# Mutating a minibinder against a *Dolosigranulum pigrum* regulator

The target is a helix-turn-helix transcriptional regulator from *Dolosigranulum pigrum*, or possibly one domain of it: MSVNKYIRCYRYLFSGNITLQTLADISHLSKYYISHSFKEEIGQSPIDYLNTQRIENAKILLESTNYSITEIARFTGFSSQSFFSQRFKEFIGQSPSHYRKQHVQSTSL

The starting design is an 80-residue minibinder: MSKEEKRKILREAKKVIERDIEWAKKRGLPVPPPPWDENGDVIFGKELKERLLAYIEWAAKYNSKMFYFYLFLYFILFKN

Computed backbone of the complex, before any changes:
Amino acid sequence: MSVNKYIRCYRYLFSGNITLQTLADISHLSKYYISHSFKEEIGQSPIDYLNTQRIENAKILLESTNYSITEIARFTGFSSQSFFSQRFKEFIGQSPSHYRKQHVQSTSL
Amino acid sequence: MSKEEKRKILREAKKVIERDIEWAKKRGLPVPPPPWDENGDVIFGKELKERLLAYIEWAAKYNSKMFYFYLFLYFILFKN
Repeated sequence: MSVNKYIRCYRYLFSGNITLQTLADISHLSKYYISHSFKEEIGQSPIDYLNTQRIENAKILLESTNYSITEIARFTGFSSQSFFSQRFKEFIGQSPSHYRKQHVQSTSL
Repeated sequence: MSKEEKRKILREAKKVIERDIEWAKKRGLPVPPPPWDENGDVIFGKELKERLLAYIEWAAKYNSKMFYFYLFLYFILFKN
């Protein structure tokens, strides 16, 4: 694998959107191998690890701010409110709106 | 991958890492130590790995658009 190829890729990816597919393409490694190797090292796949961190941030914002659900989705890095809400419900067990309503009622006194 | 090749990759990544350090400092966010010492010499071995893993974690928490950049850097230096 040529070091100069990686360096050229870095220059074009400096401020761009790098995805798991981008990494697989440049490294000539499969997404499966990258995910498996990261999971062996960290304990989660890259996307699960990233989404875990994003959802934990979202919980804090829901509890401590009045940002809209759309704003929180954007601030935590989700491409859309729909994806954010789906992932939040999968991780937390309830929608972001329901979570906020429940926590505002319990902590706002 | 040889130390010279790693130095070359990290030299190109240095601009990005320094930008992210400055970005974090302006916001009062924590920032992991960079993968070079006080003299600007690349740190190699286990310490380089640990510092790069710290940047992956940092990006996931504070600057998630950079997550795959640091994941990519880790992979080309240690898994390629």

The site is largely helical. Binder helix 1 lies along target Val3, Ile7, Tyr10 and Phe14, while helix 2 runs past target Glu41, Tyr49 and Gln53. Helix 3 meets a hydrophobic surface that includes target Leu23, Phe38, Pro46 and Leu50.

All structures and binding effects described here are computed, not measured at the bench. Each design is made from, and compared with, the best so far, called the working design. Mutations are always in the binder.

## 1. Lys61→Phe

Binder Lys61, in helix 2, rests against target Gln53 and makes a backbone hydrogen bond to Asn57. What does phenylalanine do here?

It is predicted to strengthen binding and is kept. Phe61 retains both contacts and adds target Glu56 and Ile60, probably because its broad ring covers more of that helix.

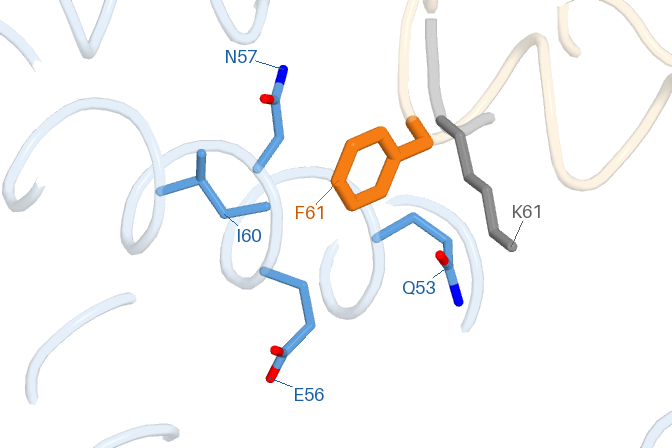
Lys61→Phe, with the old side chain gray, the new one orange, and target Gln53, Glu56, Asn57 and Ile60 blue. Only one of the repeated predictions is pictured each time, with dashes for its possible hydrogen bonds; a bond that most other predictions lack is treated as absent in the text.

## 2. Glu12→Met

In helix 1, binder Glu12 touches target Ile7 and forms a salt bridge with Arg11. How does uncharged methionine compare?

The mutation is computed to be favorable and is carried forward. Met12 lies against target Tyr6, Ile7 and Tyr10. In this setting, nonpolar contact may offset the loss of the salt bridge and of contacts made by binder Lys8 and Ile9.

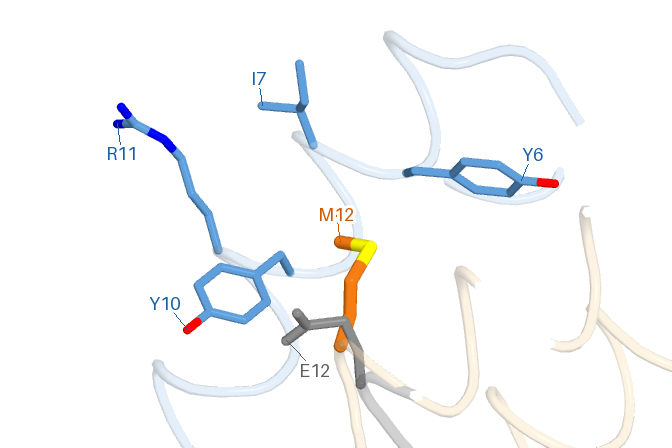
Glu12→Met beside target Tyr6, Ile7, Tyr10 and Arg11.

## 3. Lys8→Glu + Leu52→Ile

Neither binder Lys8 (helix 1) nor Leu52 (helix 2) now contacts the target consistently. What comes of mutating both?

The pair is predicted to be beneficial and joins the working design. Glu8 reaches target Val3, binder Met12 gains a backbone hydrogen bond to target Tyr10, and Ile52 makes no lasting contact. Neither mutation is tried alone, so the credit cannot be divided.

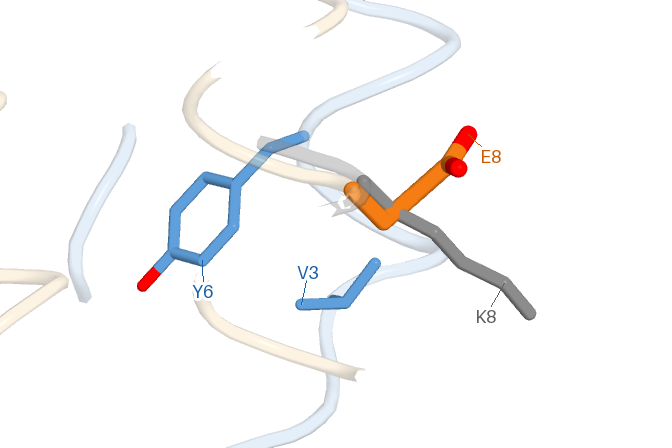
Lys8→Glu near target Val3 and Tyr6.

## 4. Glu57→Lys

Binder Glu57, in helix 2, only grazes target Tyr49. What follows from reversing its charge?

Lysine is predicted to strengthen binding and is retained. It settles against target Tyr49, which binder Phe67 stops touching. Lysine's longer hydrocarbon stem and positive charge may both suit the aromatic ring.

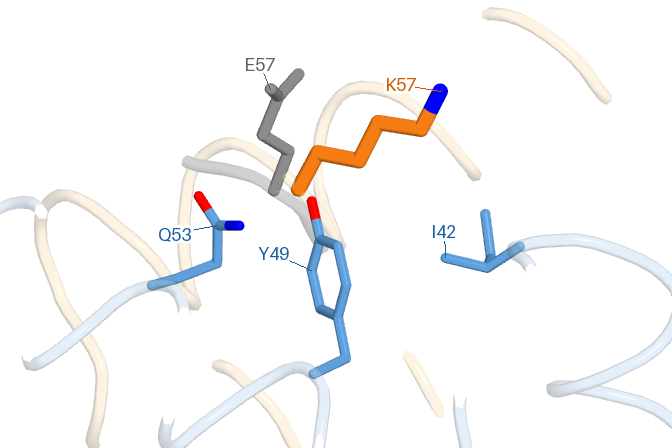
Glu57→Lys with target Ile42, Tyr49 and Gln53.

## 5. Lys57→Ile

Binder Lys57 now lies against target Tyr49. How does a branched, nonpolar isoleucine fare?

It is computed to be strongly unfavorable, so lysine stays. Ile57 touches target Ile42 instead, and binder Tyr74 loses its hydrogen bond to target Glu41. Although other contacts appear, reaching target Tyr49 seems to matter more here than hydrophobicity.

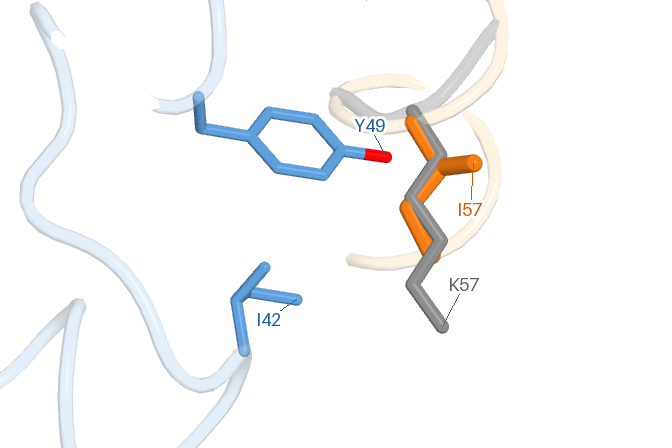
Lys57→Ile beside target Ile42 and Tyr49.

## 6. Leu71→Glu

Binder Leu71, in helix 3, sits among target Leu23, Phe38 and Pro46. What happens with glutamate?

The mutation is predicted to be highly deleterious and is dropped. The binder can no longer be placed reliably, leaving its contacts unknown. The likely cause is the cost of burying a charge among nonpolar side chains.

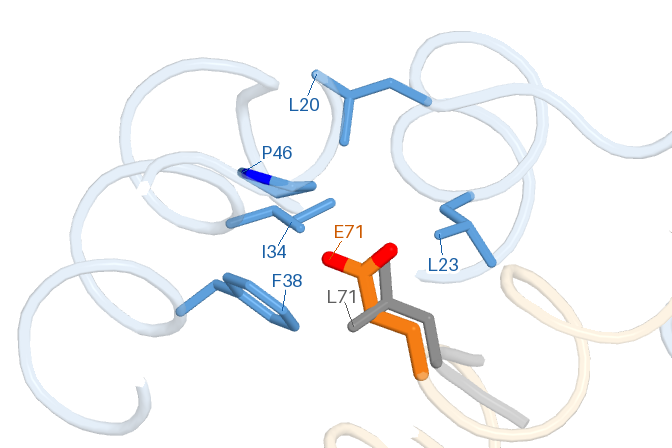
Leu71→Glu with target Leu20, Leu23, Ile34, Phe38 and Pro46.

## 7. Ser64→Met

In helix 3, binder Ser64 touches target Arg54 and hydrogen-bonds to it. What is the effect of methionine?

It is predicted to weaken binding greatly, and serine remains. Met64 finds no stable partner, and a new hydrogen bond from binder Asn63 to target Arg54 apparently fails to compensate. The position may need a small polar residue.

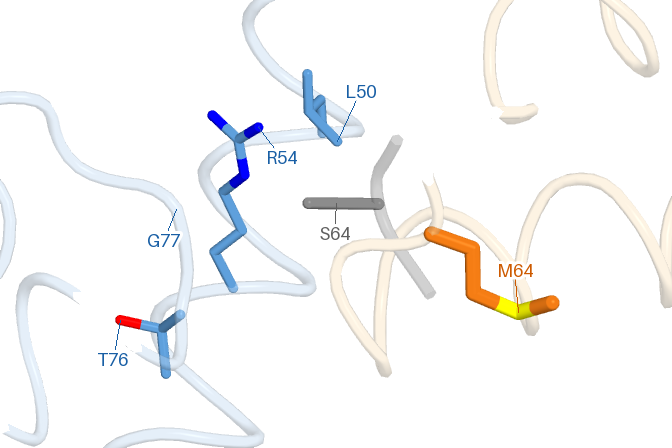
Ser64→Met near target Leu50, Arg54, Thr76 and Gly77.

## 8. Tyr74→Gly

Binder Tyr74, in helix 3, hydrogen-bonds to target Glu41. What if its side chain is removed?

Glycine is computed to be unfavorable and is not kept. The hydrogen bond disappears, and binder Glu8 leaves target Val3. Both the lost bond and glycine's tendency to loosen helices could contribute.

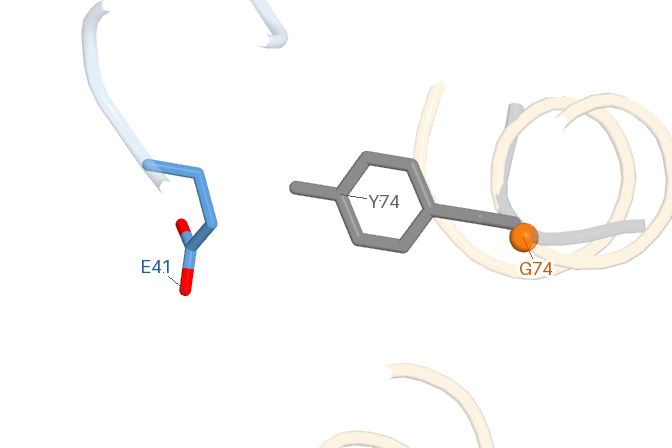
Tyr74→Gly opposite target Glu41.

## 9. Val16→Ile

Binder Val16, in helix 1, meets target Phe14. What does one more carbon do?

The mutation is predicted to be neutral, so valine stays. Ile16 keeps target Phe14 and also reaches Tyr10, suggesting that either branched side chain serves this aromatic patch.

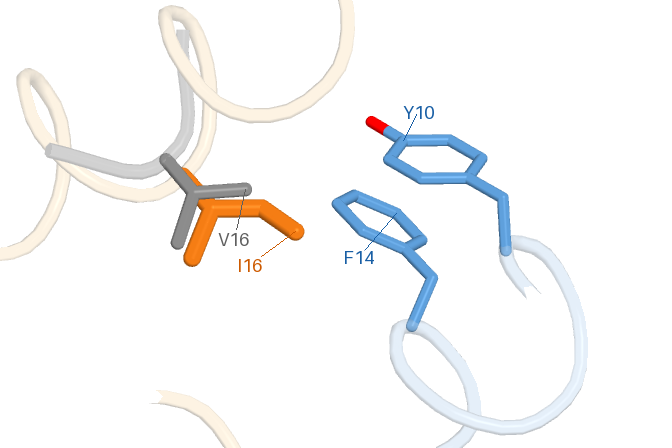
Val16→Ile beside target Tyr10 and Phe14.

## 10. Tyr68→Phe

Binder Tyr68, in helix 3, covers target Ile18, Thr19 and Leu20. How does the ring fare without its hydroxyl?

Predicted binding is essentially unchanged, and the working design keeps tyrosine. Phe68 holds the same partners and adds target Ile47 and Leu50. The shared ring probably does most of the work.

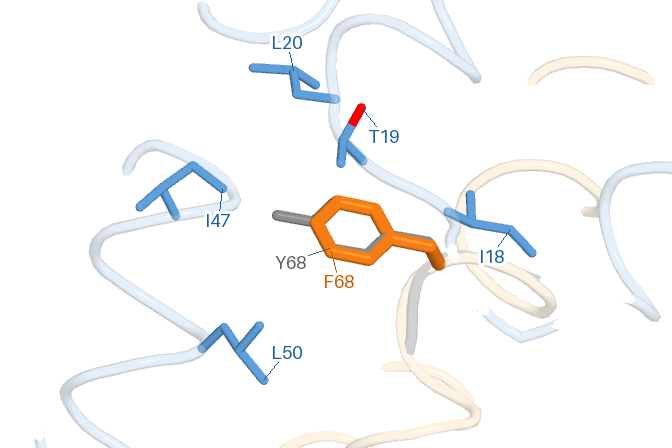
Tyr68→Phe among target Ile18, Thr19, Leu20, Ile47 and Leu50.

## 11. Met12→Glu

Binder Met12 contacts target Ile7 and Tyr10, with a backbone hydrogen bond to the latter. What does returning to glutamate do?

The reversal is predicted to be beneficial and is adopted. Glu12 touches both residues without regaining its salt bridge. Binder Ile9 now makes the backbone bond to target Tyr10, binder Ala13 also meets that tyrosine, and binder Ser64 bonds to the backbone of target Thr76.

Since design 2 favored the opposite swap, binder positions 8, 52 and 57 have changed, so the preference appears to depend on the surrounding sequence.

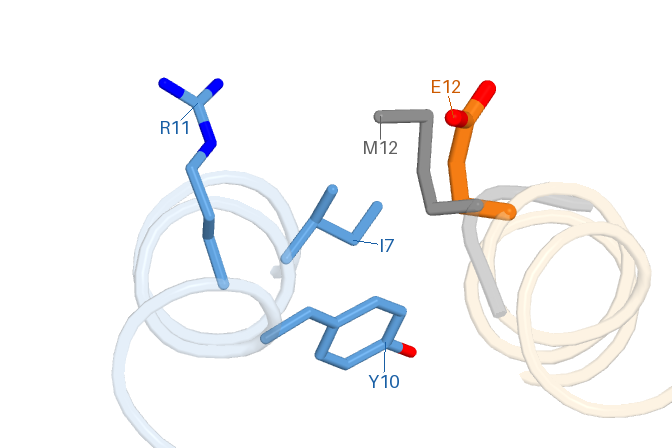
Met12→Glu with target Ile7, Tyr10 and Arg11.

## 12. Phe61→Pro

Binder Phe61 spans target Gln53, Glu56, Asn57 and Ile60. How does proline compare?

It is computed to be very unfavorable and is discarded. Pro61 keeps only target Gln53 and the backbone bond to Asn57. Besides covering less surface, proline may distort helix 2.

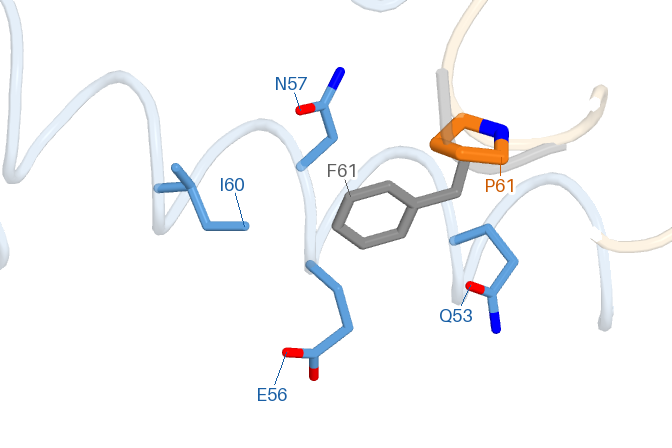
Phe61→Pro facing target Gln53, Glu56, Asn57 and Ile60.

## 13. Phe61→Lys

What if binder Phe61, lying on that same patch, reverts to the original lysine?

This is predicted to weaken binding, so phenylalanine stays. Lys61 retains just the backbone bond to target Asn57, and helix 1 loses contacts with target Tyr10. As in design 1, the ring's coverage seems to matter.

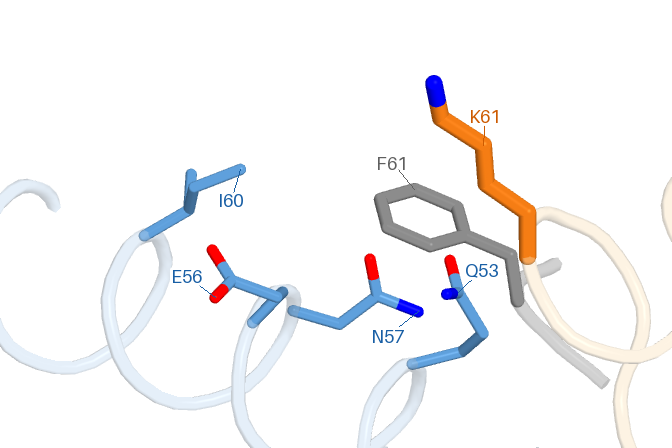
Phe61→Lys beside target Gln53, Glu56, Asn57 and Ile60.

## 14. Phe61→Gln

The partners of binder Phe61 include polar target Gln53, Glu56 and Asn57. What does glutamine do among them?

It is predicted to be strongly deleterious and is set aside. Again only the backbone bond survives at this position, and binder Ser64 loses its bond to target Thr76. Polar residues also expose carbon surface, which a ring may cover better than a flexible amide side chain.

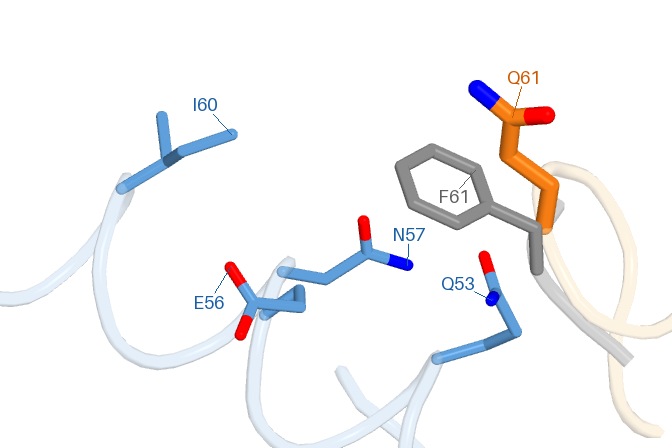
Phe61→Gln with target Gln53, Glu56, Asn57 and Ile60.

## 15. Ser64→Leu

Binder Ser64 now hydrogen-bonds to target Arg54 and the backbone of Thr76. How does leucine fare?

It is computed to be highly unfavorable, and serine is retained. Leu64 touches target Leu50 and Arg54, but its side chain cannot make either bond. Together with design 7, this suggests that nonpolar bulk cannot replace the small hydroxyl group.

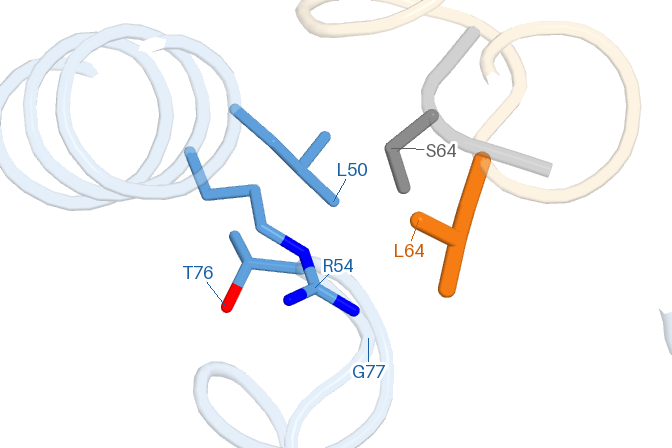
Ser64→Leu near target Leu50, Arg54, Thr76 and Gly77.

## 16. Phe67→Met

Binder Phe67, in helix 3, rests on target Pro46 and Leu50. What happens with methionine, which is also nonpolar?

The mutation is predicted to weaken binding sharply and is rejected. Met67 has the same partners, so its own contacts do not explain the result. Hydrogen bonds from binder Ile9 and Ser64 vanish, hinting that the rigid ring helps position the whole binder.

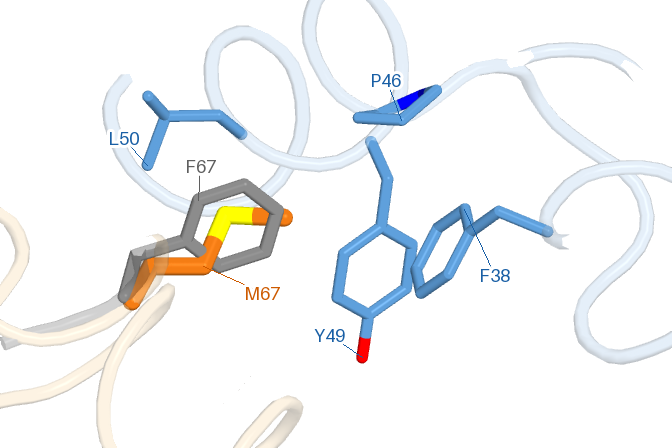
Phe67→Met among target Phe38, Pro46, Tyr49 and Leu50.

## 17. Lys49→His

Binder Lys49, in helix 2, forms a salt bridge with target Glu41. What does the shorter, mostly uncharged histidine do?

It is predicted to be neutral, and lysine stays. His49 merely brushes target Glu41, and binder Tyr74 loses its bond to that residue. These polar links may therefore contribute little, and the penalty in design 8 may owe more to glycine or the missing ring.

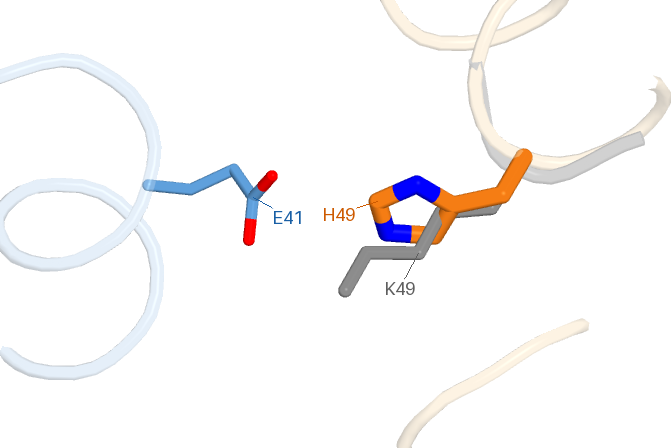
Lys49→His opposite target Glu41.

## 18. Glu5→Trp

Binder Glu5, early in helix 1, touches target Val3. What is the effect of tryptophan?

It is computed to be unfavorable and is not adopted. Trp5 keeps target Val3 and adds Tyr6, but binder Ile9 loses its bond to target Tyr10, and binder Phe72 leaves target Ser27. The bulky ring may shift how the binder sits.

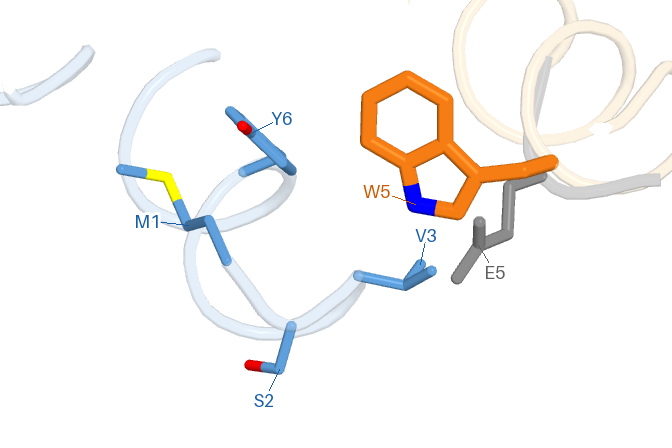
Glu5→Trp near target Met1, Ser2, Val3 and Tyr6.

## 19. Lys57→Glu

Binder Lys57 still lies against target Tyr49. What comes of restoring the starting glutamate?

The reversal is predicted to be severely deleterious, so lysine remains. Glu57 only skims target Tyr49 and Gln53, and helix 3 gains some contacts while losing others. This agrees with designs 4 and 5: a long, positive side chain seems to suit that tyrosine.

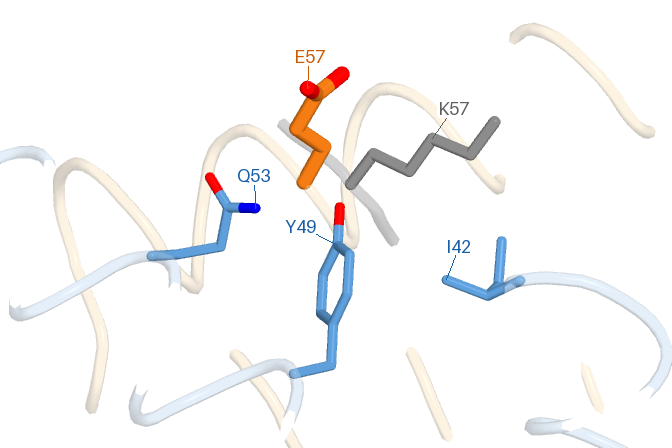
Lys57→Glu with target Ile42, Tyr49 and Gln53.

## The resulting design

The best overall is design 11: MSKEEKREILREAKKVIERDIEWAKKRGLPVPPPPWDENGDVIFGKELKERILAYIKWAAFYNSKMFYFYLFLYFILFKN

It carries Lys8→Glu + Leu52→Ile + Glu57→Lys + Lys61→Phe, with position 12 back at glutamate. Together these mutations are predicted to strengthen binding greatly over the start, and the interface is modelled with confidence.

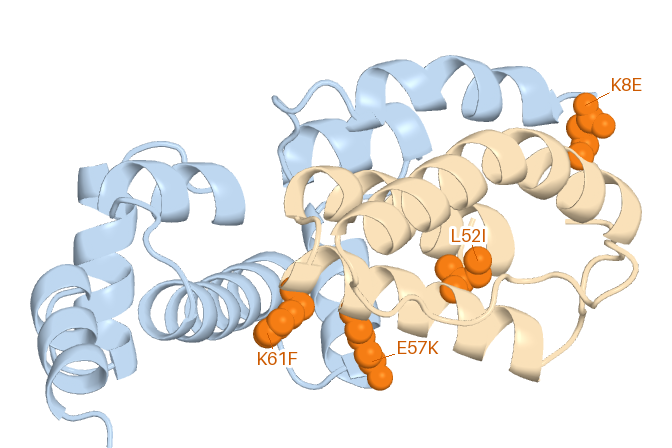
The final complex, with the target pale blue, the binder pale orange and side chains that differ from the start as orange spheres.

## What this target wants from a binder

The predictions favor a nonpolar core on binder helix 3: leucine at 71 against target Leu23, Phe38 and Pro46, phenylalanine at 67, and either tyrosine or phenylalanine at 68. Binder Phe69, Phe72 and Phe75 also make broad contact, though none is tested. Small, hydrogen-bonding Ser64 is preferred beside target Arg54 and Thr76.

On helix 2, they favor an aromatic ring at 61, reaching from target Gln53 to Ile60, and lysine at 57 against target Tyr49. Binder positions 16 and 49 tolerate the alternatives tried, while the choice at 12 depends on the rest of the sequence.

In the binder, the predictions argue against a buried charge at 71, nonpolar bulk at 64, methionine at 67, glycine at 74, proline or flexible polar residues at 61, isoleucine or glutamate at 57, and tryptophan at 5.